Engineer: The target is a winged helix-turn-helix transcriptional regulator from Eubacteriales: MNSYNATLPVLKALCDETRLCILRLLSGGEKNGCEIHRAFCCTQPTISYHMKLLVDSGLVLCRREGCAAQYSLNTELWPSVEQLLDVLCTRTEATKEDQHE

The starting nanobody, numbered sequentially, is: QVQLQESGGGLVQAGGSLRLSCAASEHTDSIKILGWFRQAPGKEREFVAAINVLYDSTYYADSVKGRFTISRDNAKRTQYLQMSSLKPEDTAVYYCAAAKYNTNIRDSDQYDYWGQGTQVTVSS

Predicted starting complex, target first:
Amino acid sequence: MNSYNATLPVLKALCDETRLCILRLLSGGEKNGCEIHRAFCCTQPTISYHMKLLVDSGLVLCRREGCAAQYSLNTELWPSVEQLLDVLCTRTEATKEDQHE
Amino acid sequence: QVQLQESGGGLVQAGGSLRLSCAASEHTDSIKILGWFRQAPGKEREFVAAINVLYDSTYYADSVKGRFTISRDNAKRTQYLQMSSLKPEDTAVYYCAAAKYNTNIRDSDQYDYWGQGTQVTVSS
């Protein structure tokens, strides 16, 4: 597993209050861009920017349906995200810790 | 424009092994998912395996889990499907595919690039 390839995209995607709220909104199921836009007081280009970061990080899946996009949480990826973060928190072989994710 | 080309298909005895290769015509940073699908005559195309490029995580259909292994070699722009313990029901045309967006790995409609397909025939 190449733990460093995903570190910055995932951390960048999570490091924003609006994107965290979008993730929580998507916990209620798949939503299109209009549904997401209605939930926030920001412009359409701003929503598109947030969705691009979330999708590129893999945290959100994009399903194209005709001219519209549908967004959902990528729940199958969460073990890989946990492993990624665990590498950052786990000491090398010479200094292993008991706590482990 | 990315073009995918499979190789390594053929006839193999049940219980045998085969390695499929899929080469991409050029490198592109936009590819997020590499996948394999298969289609037997009269059936719908079905998901076989995928790898998420960013996380290097692998996923398999239940019917092939433990027998098939997907991998890739970035330097060669090539993905592989190692098939072991082959069964007659694995007989199909196998397609490699790639998606530009993170999407449901099992949804063939969401993949952007497709190979021509390579026939795998498993004799009993």
């Amino acid at each position: 597993m190449n733990s460093y390839n995903a570190t910055l995209p995932v951390l960048k995607a999570l490091c924003d209050e609006t994107r965290l709220c979008i993730l929580r909104l998507l916990s209620g199921g798949e939503k299109n861009g209009c549904e997401i836009h209605r939930a926030f007081c920001c412009t359409q280009p701003t929503i598109s920017y947030h969705m691009k970061l979330l999708v590129d990080s893999g945290l959100v899946l994009c399903r194209r349906e005709g001219c519209a996009a549908q967004y959902s949480l990528n729940t199958e990826l969460w073990p890989s995200v946990e492993q990624l973060l665990d590498v950052l928190c786990t000491r090398t072989e010479a200094t292993k810790e008991d706590q482990h994710e | 424009q990315v073009q995918l080309q499979e190789s390594g298909g053929g006839l193999v005895q049940a219980g045998g092994s085969l390695r499929l290769s899929c080469a991409a015509s050029e490198h592109t940073d936009s590819i997020k998912i590499l996948g394999w699908f298969r289609q037997a005559p009269g059936k719908e195309r079905e998901f076989v395996a995928a790898i998420n490029v960013l996380y290097d995580s692998t996923y398999y259909a239940d019917s092939v889990k433990g027998r098939f292994t997907i991998s890739r070699d970035n330097a060669k722009r090539t993905q592989y499907l190692q098939m072991s313990s082959l069964k007659p029901e694995d007989t199909a045309v196998y397609y490699c595919a790639a998606a530009k967006y993170n999407t449901n790995i099992r949804d063939s409609d969401q993949y952007d690039y497709w190979g021509q397909g390579t026939q795998v025939t498993v004799s009993s």

Analyst: Nothing here has been made or measured; all structures and binding outcomes are predictions.

Engineer: The binder's Thr103, in CDR3, hydrogen-bonds to the target's Cys62 backbone. Might Thr103→Arg be expected to bind more poorly?

Analyst: Yes, much poorer binding is expected, and no reliable pose emerges. Arginine is probably too long to replace threonine's close bond to this strand.

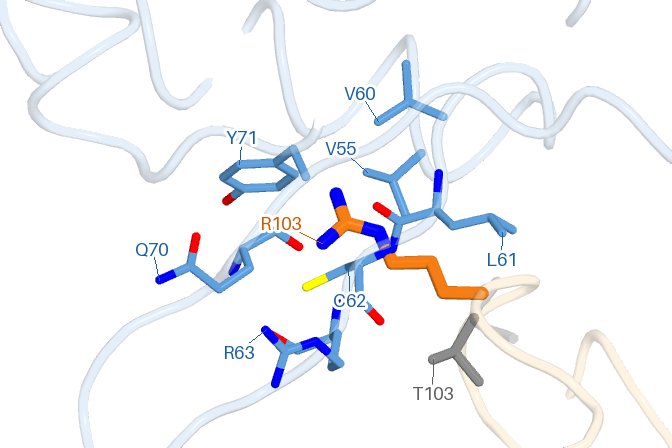
Thr103→Arg overlaid on the parent pose near target Cys62, with the old side chain gray, the new orange and target residues blue. Only one of the repeated predictions is pictured each time, with dashes for its possible hydrogen bonds; only those that persist from model to model count as bonds in the text.

Engineer: Binder Asn102 bonds to the backbone of target Val55, touches Gly58 and pairs main chains with Cys62. Is Asn102→Trp beneficial, detrimental or neutral?

Analyst: Strongly detrimental in the prediction, with no dependable pose. A bulky indole likely cannot reproduce the small amide's fit.

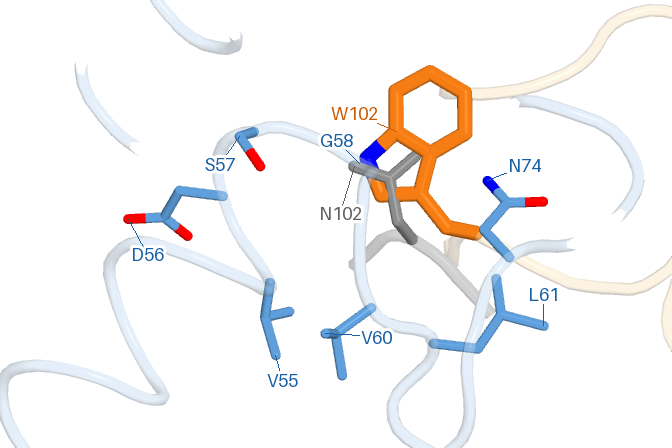
Asn102→Trp near target Val55 and Gly58.

Engineer: Tyr101 in CDR3 rests against target Arg64. Which way does binding move with Tyr101→Phe?

Analyst: Predicted binding stays flat. Phenylalanine touches Arg64 and Cys62, while binder Leu54 loses target Pro9. The hydroxyl seems dispensable, but the parent sequence stays.

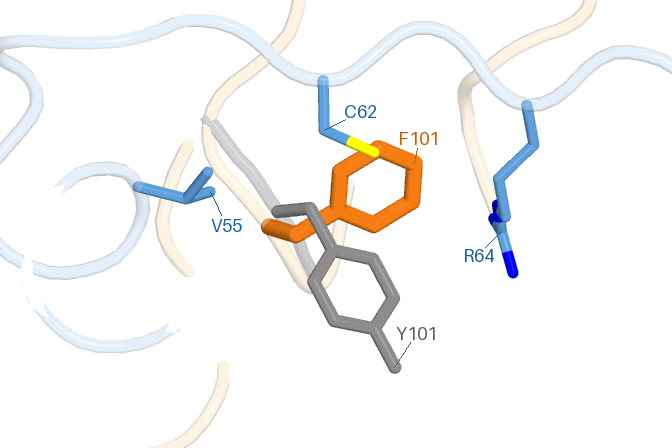
Tyr101→Phe beside target Cys62 and Arg64.

Engineer: Leu54 in CDR2 contacts the target's Asn5, Ala6, Pro9 and Ser57. Is Leu54→Asp a stronger or weaker binder?

Analyst: Neither; it is modelled about on par and is not kept. Aspartate only grazes target Ala6 and Asp56, while binder Lys32 gains a bond to Asp56's backbone, perhaps offsetting the lost packing.

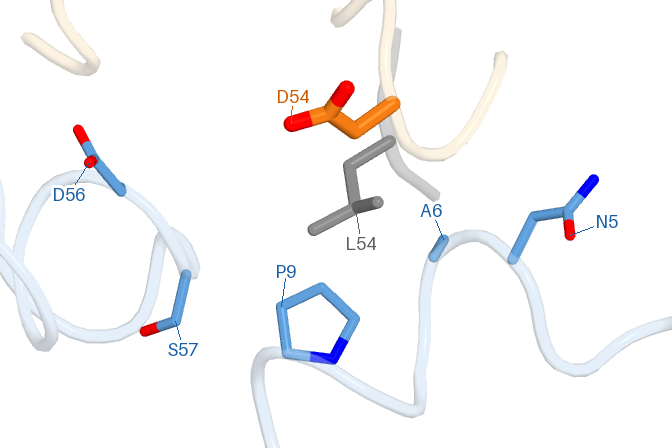
Leu54→Asp near target Ala6 and Asp56.

Engineer: Tyr59, also in CDR2, brushes target Glu76. Might Leu54→Asp + Tyr59→Phe bind more poorly?

Analyst: No, it should bind better, and it becomes the parent sequence. Asp54 sits against target Ala6, and Phe59 against Glu76 and Leu77. Binder Asn52 also gains Leu77, and binder Ser57 bonds to target Ser80. Since Leu54→Asp alone is neutral, shedding the hydroxyl probably lets ring 59 settle against the helix, though the mutations may cooperate.

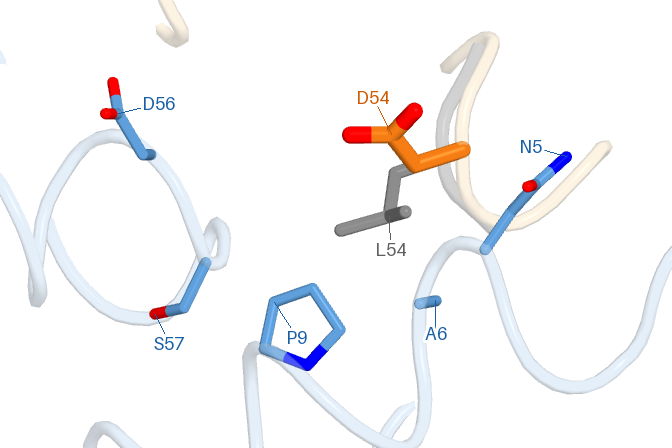
Leu54→Asp in the double mutant, near target Ala6 and Pro9.

Engineer: With Asp54 now against target Ala6, which label fits Asp54→Glu?

Analyst: Detrimental, by a large predicted margin, and the pose is uncertain. The contacts do not explain why, since both leucine and aspartate are tolerated.

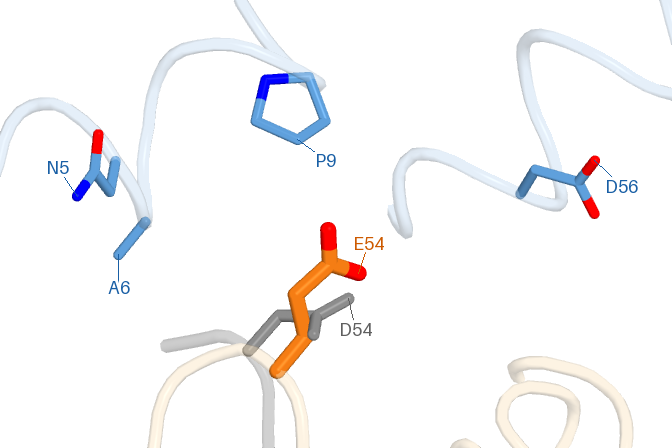
Asp54→Glu near target Asn5 and Ala6.

Engineer: Asn52 in CDR2 leans on target Leu77. Where does Asn52→Ser take binding?

Analyst: Sharply downward in the model, without a trustworthy pose. Serine may be too short to reach Leu77 or support the loop.

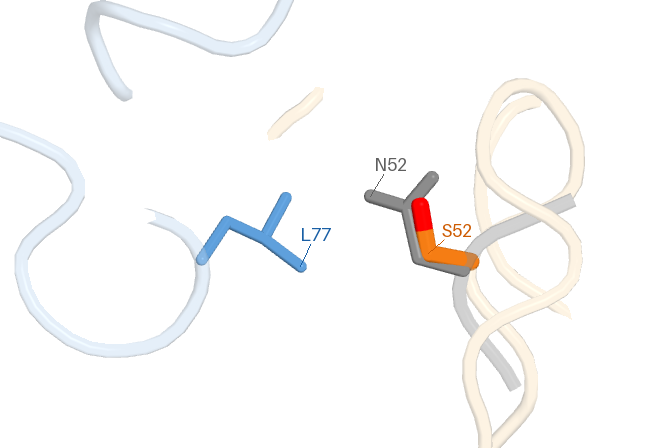
Asn52→Ser beside target Leu77.

Engineer: Binder Tyr101 still lies against target Arg64. Is Tyr101→Val stronger or weaker?

Analyst: Predicted to be stronger, so it becomes the parent sequence. Valine only skims target Val55 and Cys62, so its contacts do not explain the gain. A small, branched residue may suit the loop's shape.

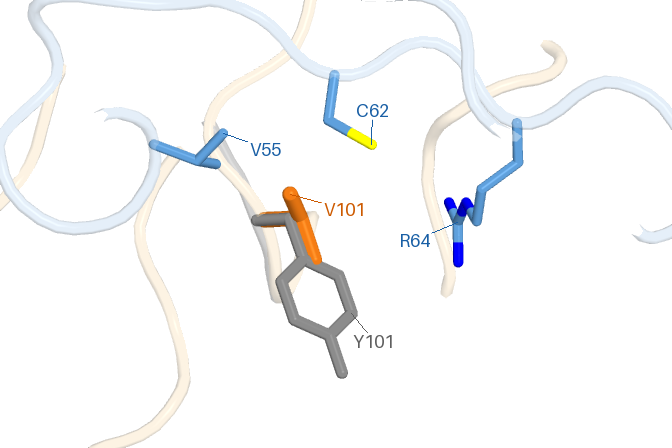
Tyr101→Val near target Val55, Cys62 and Arg64.

Engineer: The binder's Ser57 hydrogen-bonds to target Ser80. Would Ser57→Ile be expected to bind more poorly?

Analyst: Yes, far poorer binding is expected. Isoleucine touches Ser80 without bonding, binder Tyr55 loses Ser80, and Phe59 loses Leu77. Added bulk seems to unseat the neighbors.

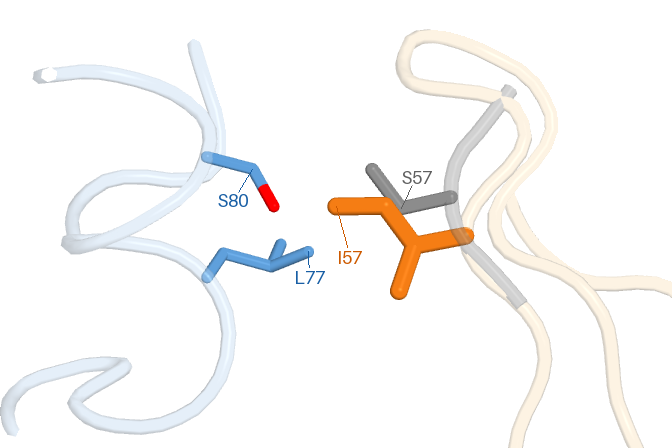
Ser57→Ile near target Leu77 and Ser80.

Engineer: Tyr55 in CDR2 nestles among target Ala6, Val10, Leu77, Ser80, Val81 and Leu84, and bonds to the backbone of target Ser57. Tyr111 in CDR3 grazes target Arg64. How would you label Tyr55→Lys + Tyr111→Asn?

Analyst: Predicted to be highly detrimental, with no settled pose. A charge in that largely hydrophobic pocket is the likelier cause, but the mutations are not separated.

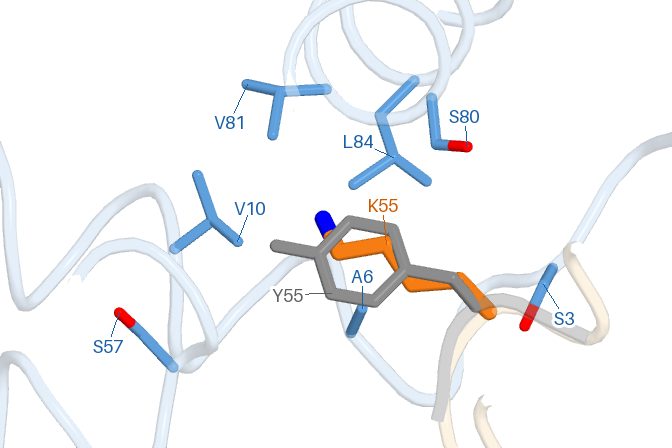
Tyr55→Lys near target Val10, Val81 and Leu84.

Engineer: Binder Phe59 covers target Glu76 and Leu77, and Thr103 holds the Cys62 backbone. Which way does Phe59→Tyr + Thr103→Gln move binding?

Analyst: Far downward, the prediction says, and no convincing pose forms. Tyrosine works at 59 in the starting design, so suspicion falls mainly on glutamine's extra length.

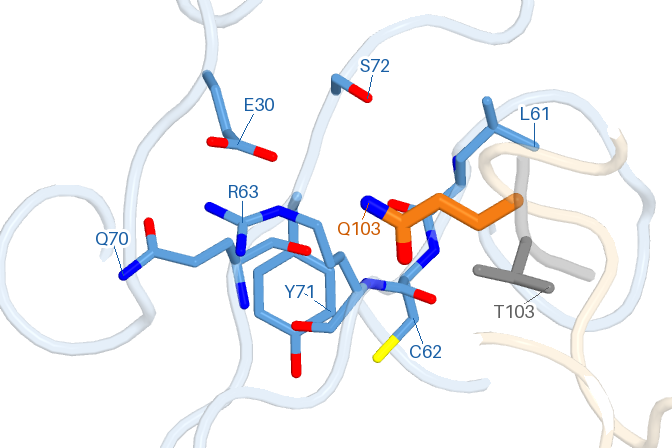
Thr103→Gln near target Leu61, Cys62 and Arg63.

Engineer: Binder Val101 skims target Val55 and Cys62, and Asn102 bonds to both backbones. Is Val101→Ile + Asn102→Asp stronger or weaker?

Analyst: Much weaker as modelled, with the pose unresolved. Aspartate lacks the amide hydrogens that a backbone carbonyl accepts, which may explain it, though isoleucine could contribute.

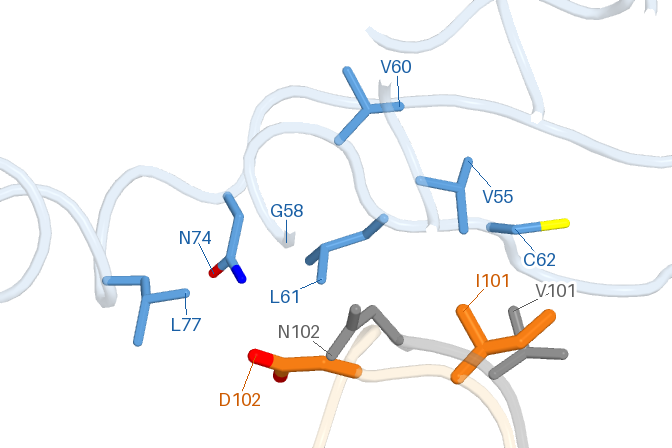
Val101→Ile + Asn102→Asp near target Val55 and Cys62.

Engineer: Might Phe59→Gly + Thr103→Ile, replacing the ring on target Leu77 and the hydroxyl at Cys62, bind more poorly?

Analyst: Yes, it should be far poorer. The binder adopts a different pose, with Gly59 grazing target Cys41 and Ile103 against Cys21. Losing an anchor from each loop plausibly releases the original site.

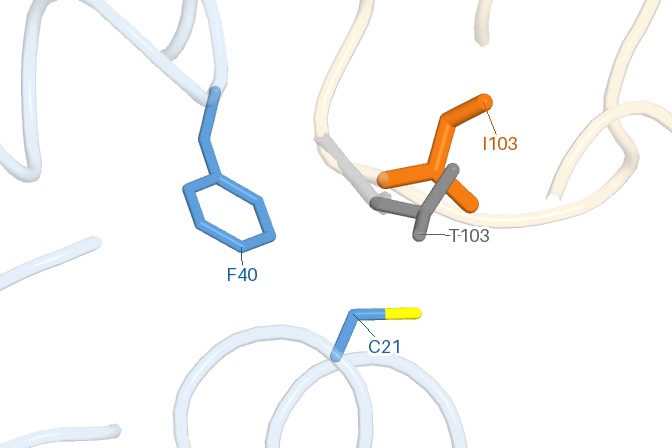
Thr103→Ile near target Cys21 and Phe40, with the parent overlaid on the mutant's pose.

Engineer: Gln110 in CDR3 lies along target Arg63 and Arg64 and forms two hydrogen bonds with Arg64, near Thr103's bond to Cys62. Which label fits Thr103→Arg + Gln110→Lys?

Analyst: Severely detrimental in the model, leaving no credible pose. Thr103→Arg is damaging alone in the starting design, so lysine's share is unknown, though neighboring arginines could repel it.

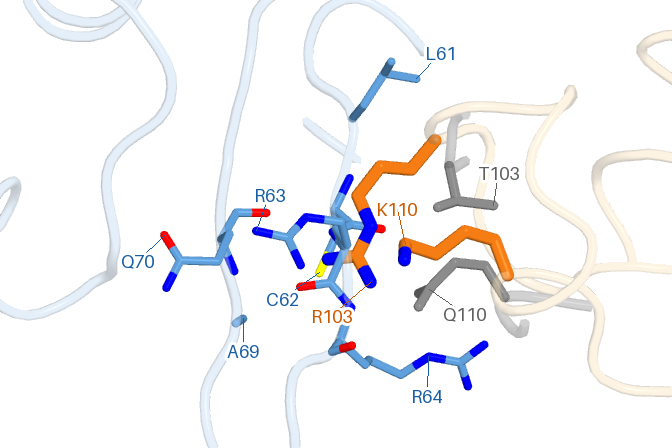
Thr103→Arg + Gln110→Lys near target Cys62, Arg63 and Arg64.

Engineer: Binder Gln110 grips target Arg64, which Tyr111 only brushes. Where does binding go with Gln110→His + Tyr111→Ser?

Analyst: Predicted binding falls steeply, and the pose is unreliable. Histidine may miss glutamine's bond to the backbone, or Tyr111 may be needed to brace CDR3.

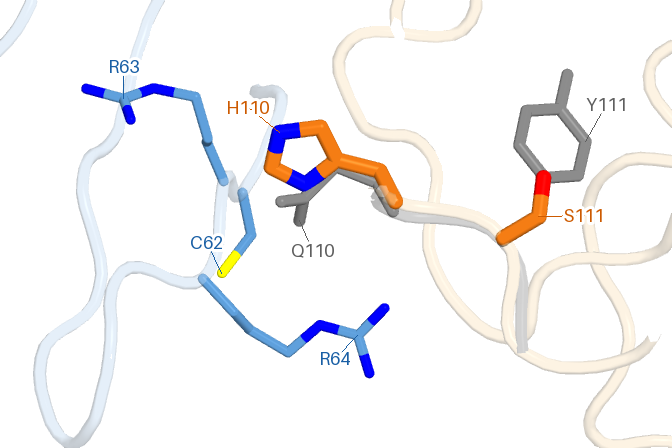
Gln110→His + Tyr111→Ser near target Arg63 and Arg64.

Engineer: Binder Asn102 links the target's Val55 and Cys62 backbones. Is Asn102→Phe stronger or weaker?

Analyst: It is computed to be much weaker, with no clear pose. Phenylalanine's ring cannot hydrogen-bond to Val55, and all three replacements here suggest a need for the small, neutral amide.

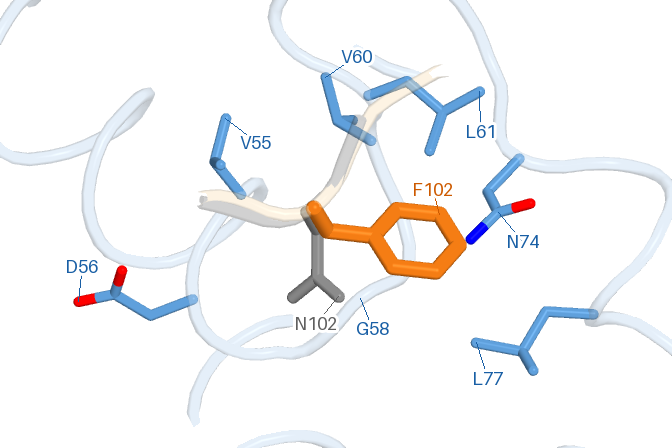
Asn102→Phe near target Val55, Gly58 and Val60.

Engineer: Binder Tyr55 fills its pocket between the helices, while Asp107 in CDR3 grazes target Arg63. Might Tyr55→Trp + Asp107→Asn bind more poorly?

Analyst: Yes, much poorer binding is expected. Tryptophan keeps target Ala6, Val10, Leu77 and Ser80 but loses Val81, Leu84 and the backbone bond. Binder Ser57 loses its bond to Ser80, and Asn107 still grazes Arg63. The larger ring probably seats badly, although the lost charge may also matter.

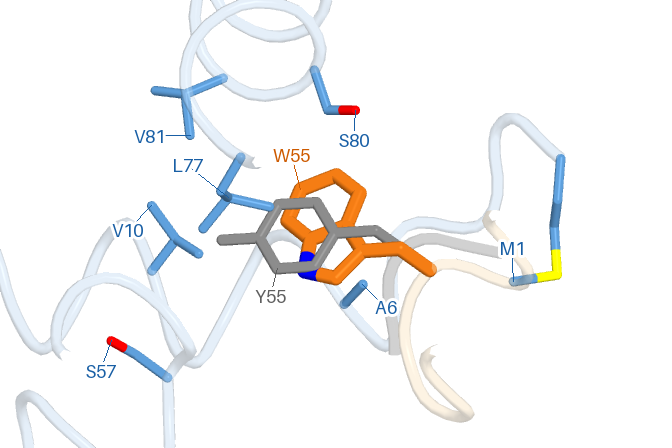
Tyr55→Trp near target Val10, Leu77 and Ser80.

Engineer: Binder Asp54 touches target Ala6 and bonds through its backbone to Ser3, while binder Ser57 bonds to Ser80. What label does Asp54→Ile + Ser57→His get?

Analyst: Strongly detrimental, as predicted. Ile54 just brushes target Ala6 and Asp56. His57 keeps the Ser80 bond, yet binder Asn52 loses Leu77, and Tyr55 loses Ser80 and Val81. Bulk at 57 may again displace the loop, but isoleucine could share the blame.

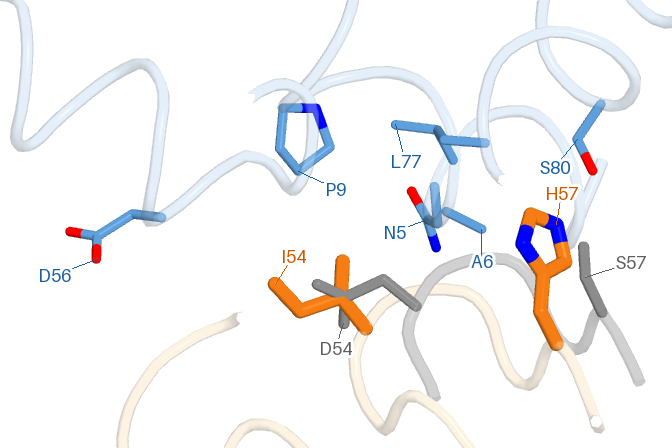
Asp54→Ile + Ser57→His near target Ala6 and Ser80.

Engineer: Binder Tyr55 reaches target Val81 and Leu84 and bonds to the backbone of target Ser57. Which way does Tyr55→Leu move binding?

Analyst: Far downward in the prediction. Leucine retains only Ala6 and Leu77. Hydrophobicity alone seems insufficient without tyrosine's reach and hydroxyl.

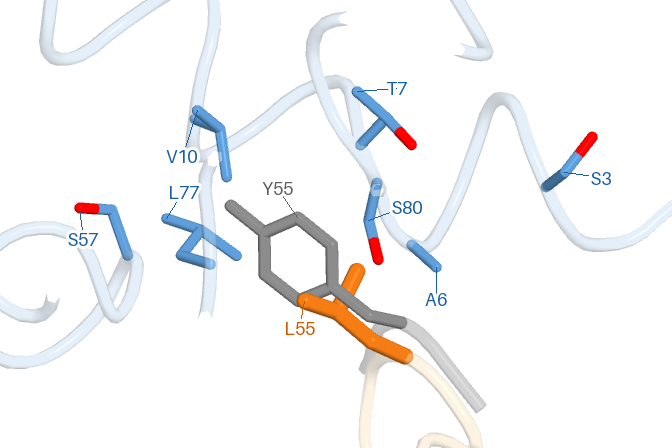
Tyr55→Leu near target Ala6, Val10 and Leu77.

Engineer: Which design is best overall?

Analyst: Leu54→Asp + Tyr59→Phe + Tyr101→Val, which has a confidently modelled interface and is predicted to bind far better than the start: QVQLQESGGGLVQAGGSLRLSCAASEHTDSIKILGWFRQAPGKEREFVAAINVDYDSTFYADSVKGRFTISRDNAKRTQYLQMSSLKPEDTAVYYCAAAKVNTNIRDSDQYDYWGQGTQVTVSS

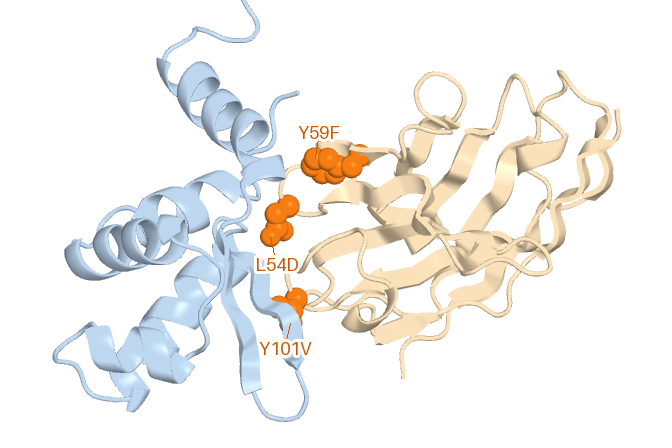
The final complex, with the target pale blue, the binder pale orange and the mutated side chains as orange spheres.

Engineer: What does this target want from a binder?

Analyst: The predictions favor two anchoring loops. In CDR2, they favor Tyr55 in the hydrophobic pocket, Asn52 and Phe59 against target Leu77, a small Ser57 bonding to target Ser80, and aspartate rather than glutamate at 54. In CDR3, they favor a compact Val101, with Asn102, Thr103 and Gln110 bonding to the target's backbone at Val55, Cys62 and Arg64. Binder Arg106 and Asp112 add salt bridges to target Glu76 and Arg64, though neither is varied. The models disfavor replacing Tyr55, shrinking Asn52, enlarging binder Ser57, or putting bulk or charge at 102 and 103.